# Substitutions in a minibinder against holo-[acyl-carrier-protein] synthase

The target is bacterial holo-[acyl-carrier-protein] synthase, which attaches the phosphopantetheine arm to acyl carrier protein.

Target sequence: MIKGIGVDIVSLNRIKNNLYPLSEKILSNREKEIFNNLESERRKIEFLGGRYAFKEALFKASKNPLGFEKITLDIDEDGSPLYEDKNVLVSISHEHDYVVAFVVILEE

Starting binder, 66 residues: QPFYVDIDILDPESQRVYREVKARIEAAGTKEAKERVLKEYRDGPIAQRISGAATVYQMARNVVNQ

The site is largely helical, with hydrophobic target residues I15, L22, I26, Y52, F59 and F68 among charged R14, K25, E56 and K60. It is bordered by a strand carrying target D8 and I9 and a loop running through target K63, P65 and L66. All structures and outcomes here come from prediction, and none from experiment. Substitutions always refer to the binder, and the starting design is the first running best.

1. Q48I is predicted to destabilize the complex greatly. Binder Q48, in helix 3, lies against target K60 and hydrogen-bonds to its backbone. Isoleucine's side chain cannot make that bond, which may be why no reliable pose emerges.

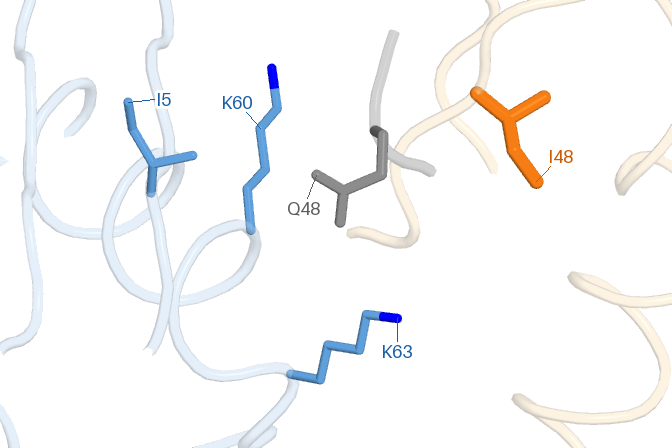
Q48I laid onto the earlier pose near target K60 and K63, with the old side chain gray, the new one orange and target residues blue. In every panel, a dashed line is a polar contact in that particular model; a bond that most other predictions lack is treated as absent in the text.

2. With Y4E, L10Y, R42E and S51W, predicted binding is much weaker. The new loop aromatics find partners: Y10 reaches target Y52 and E56, and W51 meets target I9 and Y98. But position 51 gives up its hydrogen bond to the target I9 backbone, and position 42 leaves target F59. The added contacts evidently do not compensate.

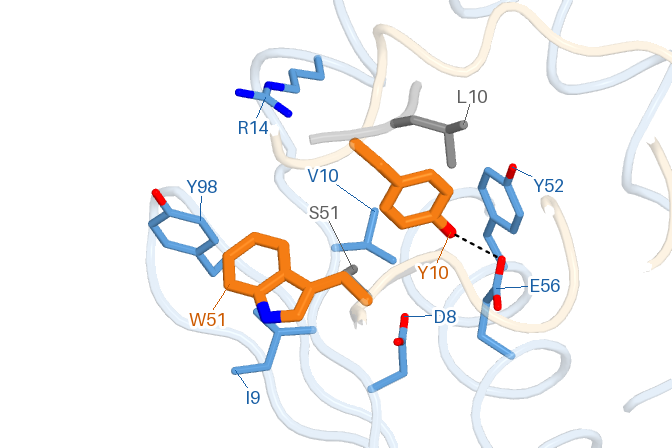
L10Y and S51W with target I9, R14, Y52, E56 and Y98.

3. The design with D6S, D43E, Y57H and Q58H comes out far behind in the prediction. It alters the binder's hydrogen bond partner for target N18 and the helix 4 residues facing target F59, P65 and F68. Without a dependable pose, the cause cannot be located.

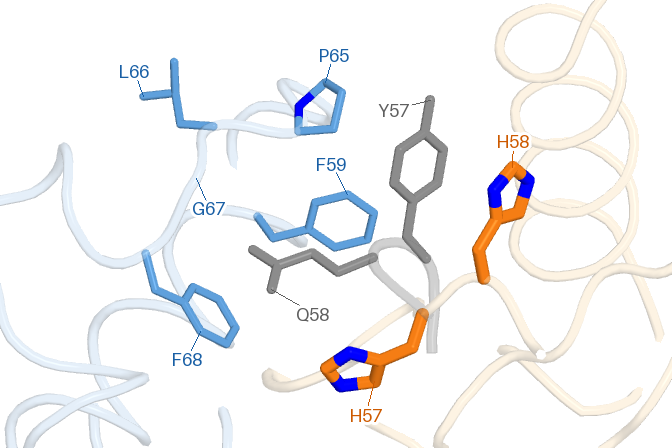
Q58H and Y57H laid onto the earlier pose near target F59, P65, L66 and F68.

4. Combining R42A, A47G, A53L and Q58M gives what is expected to be a much weaker binder, again with no trustworthy pose. Alanine probably cannot reach target F59 as R42 did, methionine cannot replace Q58's hydrogen bond to the target L66 backbone, and glycine may loosen helix 3.

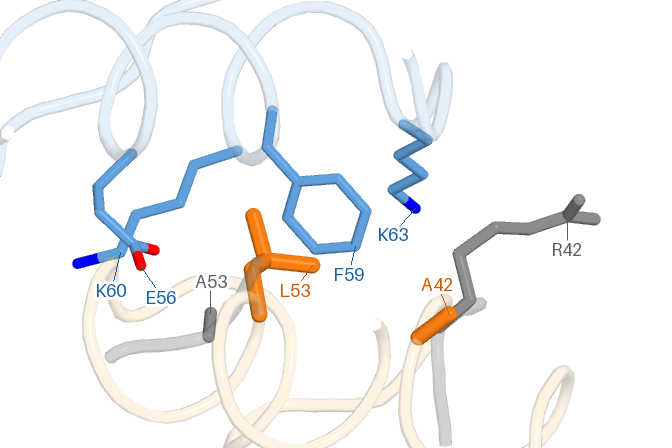
A53L and R42A laid onto the earlier pose near target E56, F59, K60 and K63.

5. D6Q, D8W, G52K and A53Y together are predicted to destabilize the complex severely. Binder W8 settles among target L22, I26, Y52 and F68, and K52 forms a salt bridge with target D8. However, the pose shifts, binder R42 leaves target F59 and K63, and the bond to target N18 disappears. The larger side chains may fit only by displacing the binder.

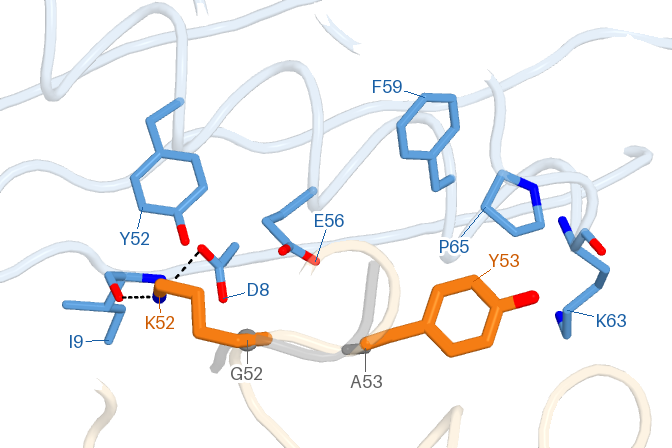
A53Y and G52K with target D8, Y52, E56, F59 and P65.

6. A54Y comes out behind in the prediction. Binder A54, in helix 4, nestles against target E56, F59 and F68. Tyrosine reaches on to target P65, while binder Q58 loses its contacts with target L66 and F68, suggesting that the ring crowds its neighbor.

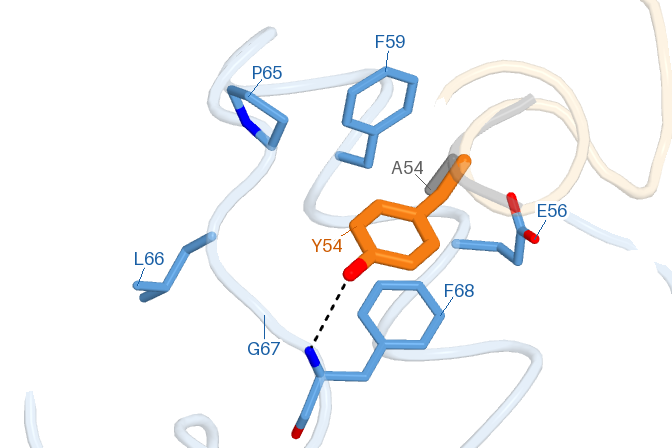
A54Y with target E56, F59, P65 and F68.

7. Predicted binding is weaker with Y57E. Glutamate still touches target F59 and P65, but a short, charged side chain probably covers these nonpolar residues less well than a ring does. Contacts with target N18 and I15 also lapse elsewhere.

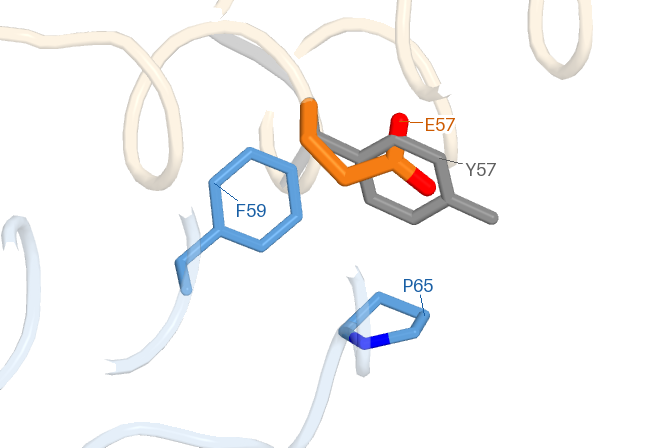
Y57E with target F59 and P65.

8. R42L is predicted to stabilize the complex and becomes the running best. From helix 2, leucine keeps arginine's contacts with target F59 and K63 and adds P65. It plausibly suits this nonpolar patch while removing a positive charge beside a lysine. Elsewhere, binder F3 and V5 gain packing around target L22, K25 and I26, though contacts with target N18 and I15 slip.

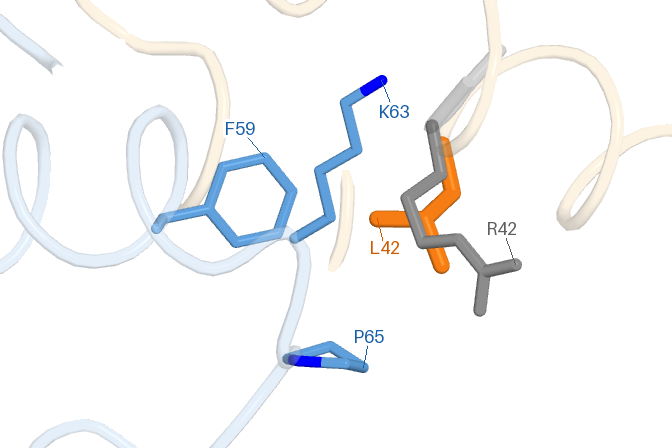
R42L with target F59, K63 and P65.

9. The design carrying F3Y, L42M, R49Y and I50G is expected to be a far weaker binder. M42 retains leucine's partners, and G50 keeps the backbone bond to target K60. The visible damage is near the binder's N-terminus: Y3 lacks phenylalanine's steady hold on target K25, I26 and F68, and V5 leaves target L22 and K25. That loss may contribute, though no substitution is isolated.

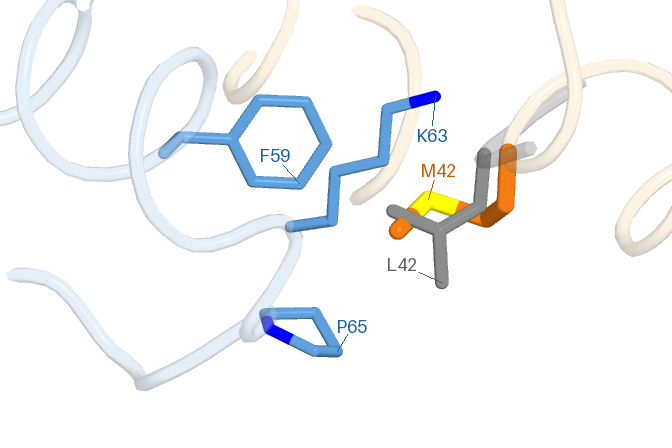
L42M with target F59, K63 and P65.

10. For D6Q, L10D, G52R and A54I, predicted binding is far weaker, and no convincing pose forms. Binder positions 6, 10 and 52 only grazed the target, whereas A54 sat against target E56, F59 and F68. Crowding by isoleucine or arginine is one possible explanation.

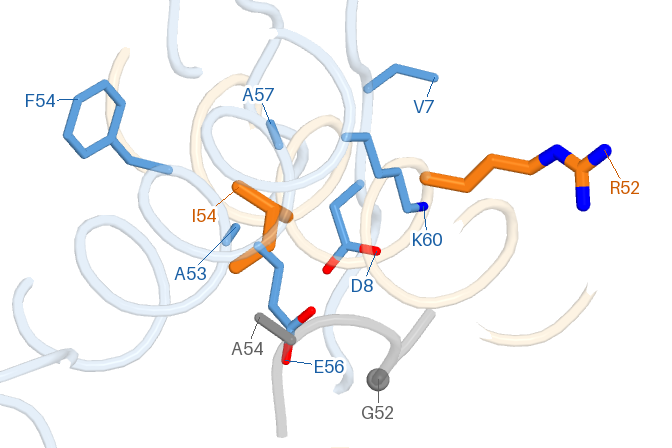
A54I and G52R laid onto the earlier pose near target D8, E56 and K60.

11. D11I, D43E, S51E and Y57L leave the design well behind in the prediction. E51 loses serine's hydrogen bonds to target D8 and I9, and may be repelled by the aspartate. Binder L57 keeps target F59 but misses P65, and L42 slips off target K63 and P65.

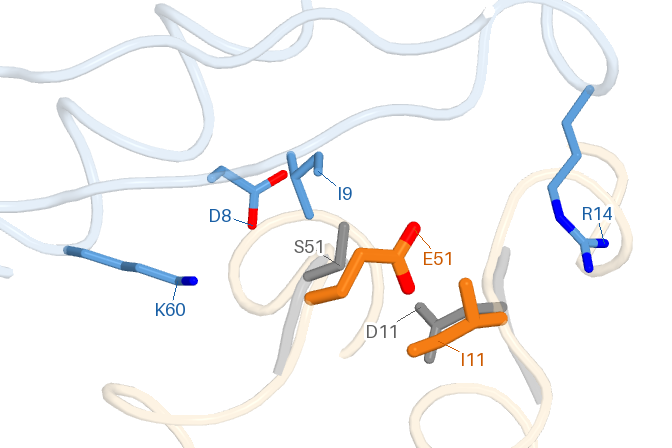
S51E and D11I with target D8, I9, R14 and K60.

12. With D8N, D11S, S51T and Q58H, predicted binding is stronger, and all four carry forward into the running best. H58 packs against target P65 and F68 while preserving the hydrogen bond to the L66 backbone. T51 trades hydrogen bonds for packing on target I9, and binder G52 gains a backbone bond to target D8. N8 and S11, like the aspartates before them, only brush target R14. No one substitution can be credited.

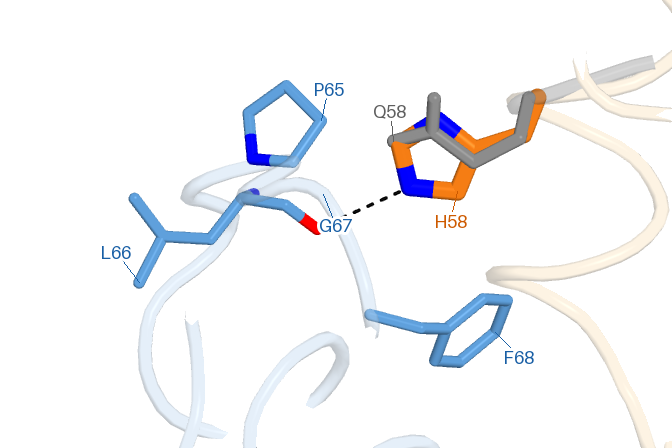
Q58H with target P65, L66, G67 and F68.

13. The set I9F, T51D, T55S and H58Y is predicted to destabilize the complex markedly. Binder F9 keeps target I15, L22 and Y52, and S55 preserves threonine's hydrogen bonds. D51, however, loses its packing on target I9 and brings a negative charge near target D8. Y58 bonds to the target's loop backbone but abandons F68. Either loss could matter.

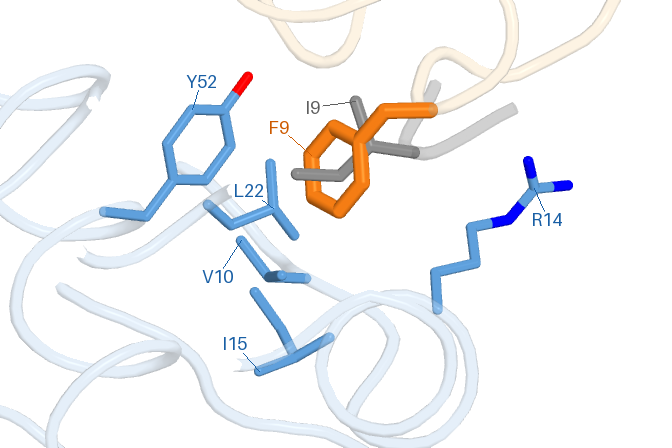
I9F with target R14, I15, L22 and Y52.

14. L10I, I50K, A53L and A54G yield what is expected to be a much weaker binder. The backbone bonds to target E56 and K60 survive, but G54 loses alanine's packing against target E56, F59 and F68, and binder Q48 no longer lies against target K60. Glycine may both leave a gap and weaken helix 4.

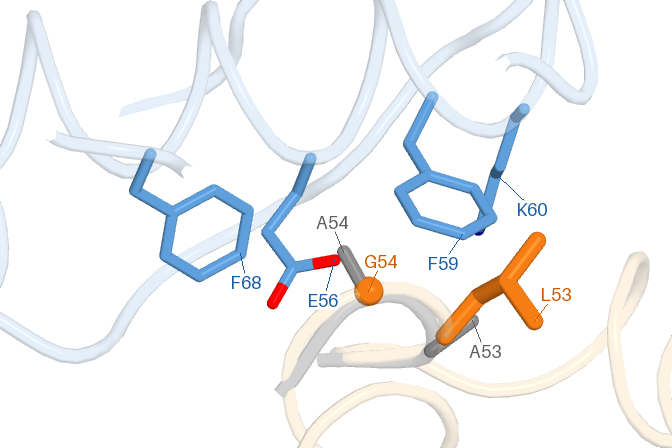
A53L and A54G with target E56, F59, K60 and F68.

15. The design with N8Y, L42Y, A47Q and T55M falls behind in the prediction. Y42 adds a hydrogen bond to the target K63 backbone, and M55 exchanges side-chain hydrogen bonds for packing on target I26, Y52 and F68. Binder Q48 loses its packing on target K60, but the contacts offer no clear explanation.

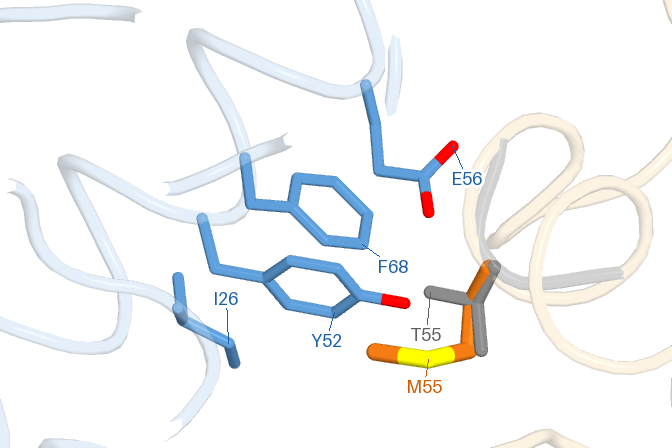
T55M with target I26, Y52, E56 and F68.

16. Predicted binding is much weaker with L42Q, A47L, T55K and Y57K, and the binder finds no reliable placement. Polar or charged groups replace the L42 and Y57 side chains that covered target F59, and the added lysines may be unwelcome near target K60 and K63.

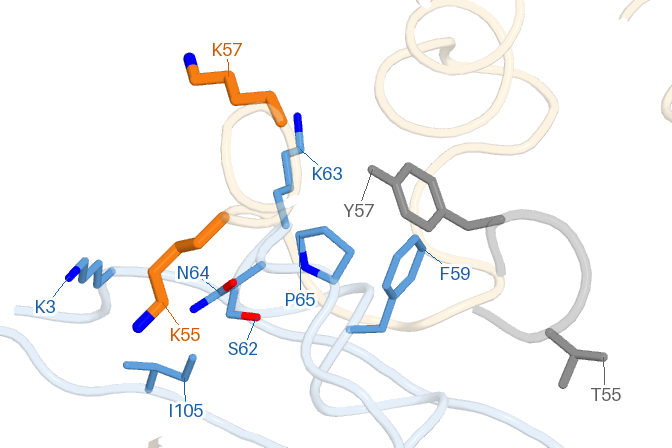
T55K and Y57K laid onto the earlier pose near target F59, K63 and P65.

17. A54Y, now made on the current running best, comes out far behind in the prediction. Tyrosine adds packing and hydrogen bonds at target P65 and L66, but binder I9, L42 and Q48 lose packing on target Y52, K63 and K60, respectively. As before, the ring seems to fit at the expense of other contacts.

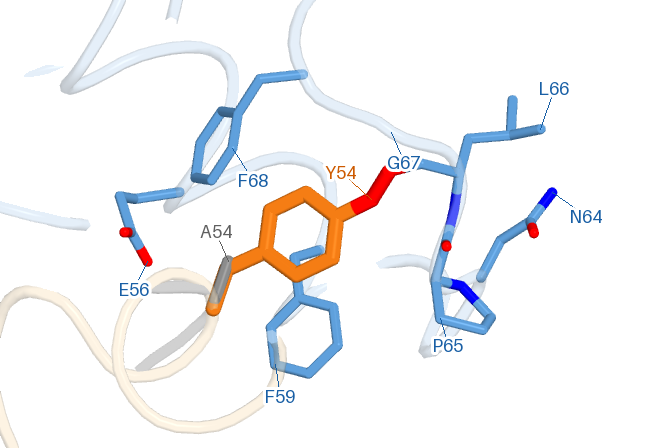
A54Y with target E56, F59, P65, L66 and F68.

18. T55V leaves predicted binding about the same and is not carried forward. Valine, similar in shape to threonine, gives up the side-chain hydrogen bonds to target Y52 and E56, packs against Y52 and F68, and keeps the backbone bond to E56. The exchange appears roughly even.

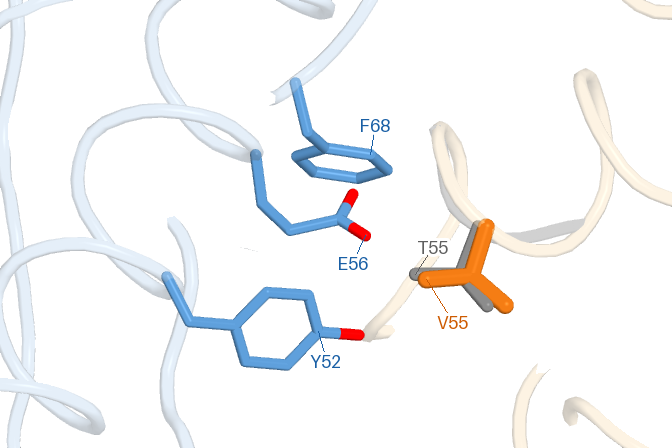
T55V with target Y52, E56 and F68.

The overall best is design 12, which differs from the start by D8N, D11S, R42L, S51T and Q58H. Its predicted binding is much stronger than the starting design's, and its interface is modelled with confidence.

Final sequence: QPFYVDINILSPESQRVYREVKARIEAAGTKEAKERVLKEYLDGPIAQRITGAATVYHMARNVVNQ

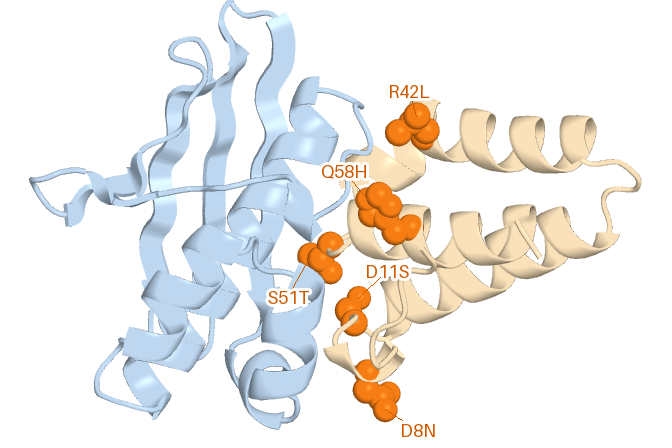
The final complex, with the target pale blue, the binder pale orange and side chains that differ from the start as orange spheres.

The predictions favor a binder that seats the start of helix 4 against target E56, using backbone hydrogen bonds from positions 53 to 55. Alanine is preferred to tyrosine at 54, and threonine or valine serves at 55. Around target F59, the models favor leucine over arginine at binder 42 and tyrosine over glutamate at 57. At binder 48, they prefer glutamine, which bonds to the target K60 backbone, to isoleucine.

Less directly supported are hydrophobic F3, V5 and I9 in the binder's N-terminal loop, covering target I15, L22, I26 and Y52. The same caution applies to a small, neutral residue at 51 and histidine at 58, which arrived together.

The predictions argue against bulk at binder 54 and a carboxylate at 57. Combined substitutions also suggest avoiding acids at 51 and enlargement of 52 or 53. New contacts often fail to improve predicted binding when established ones are displaced.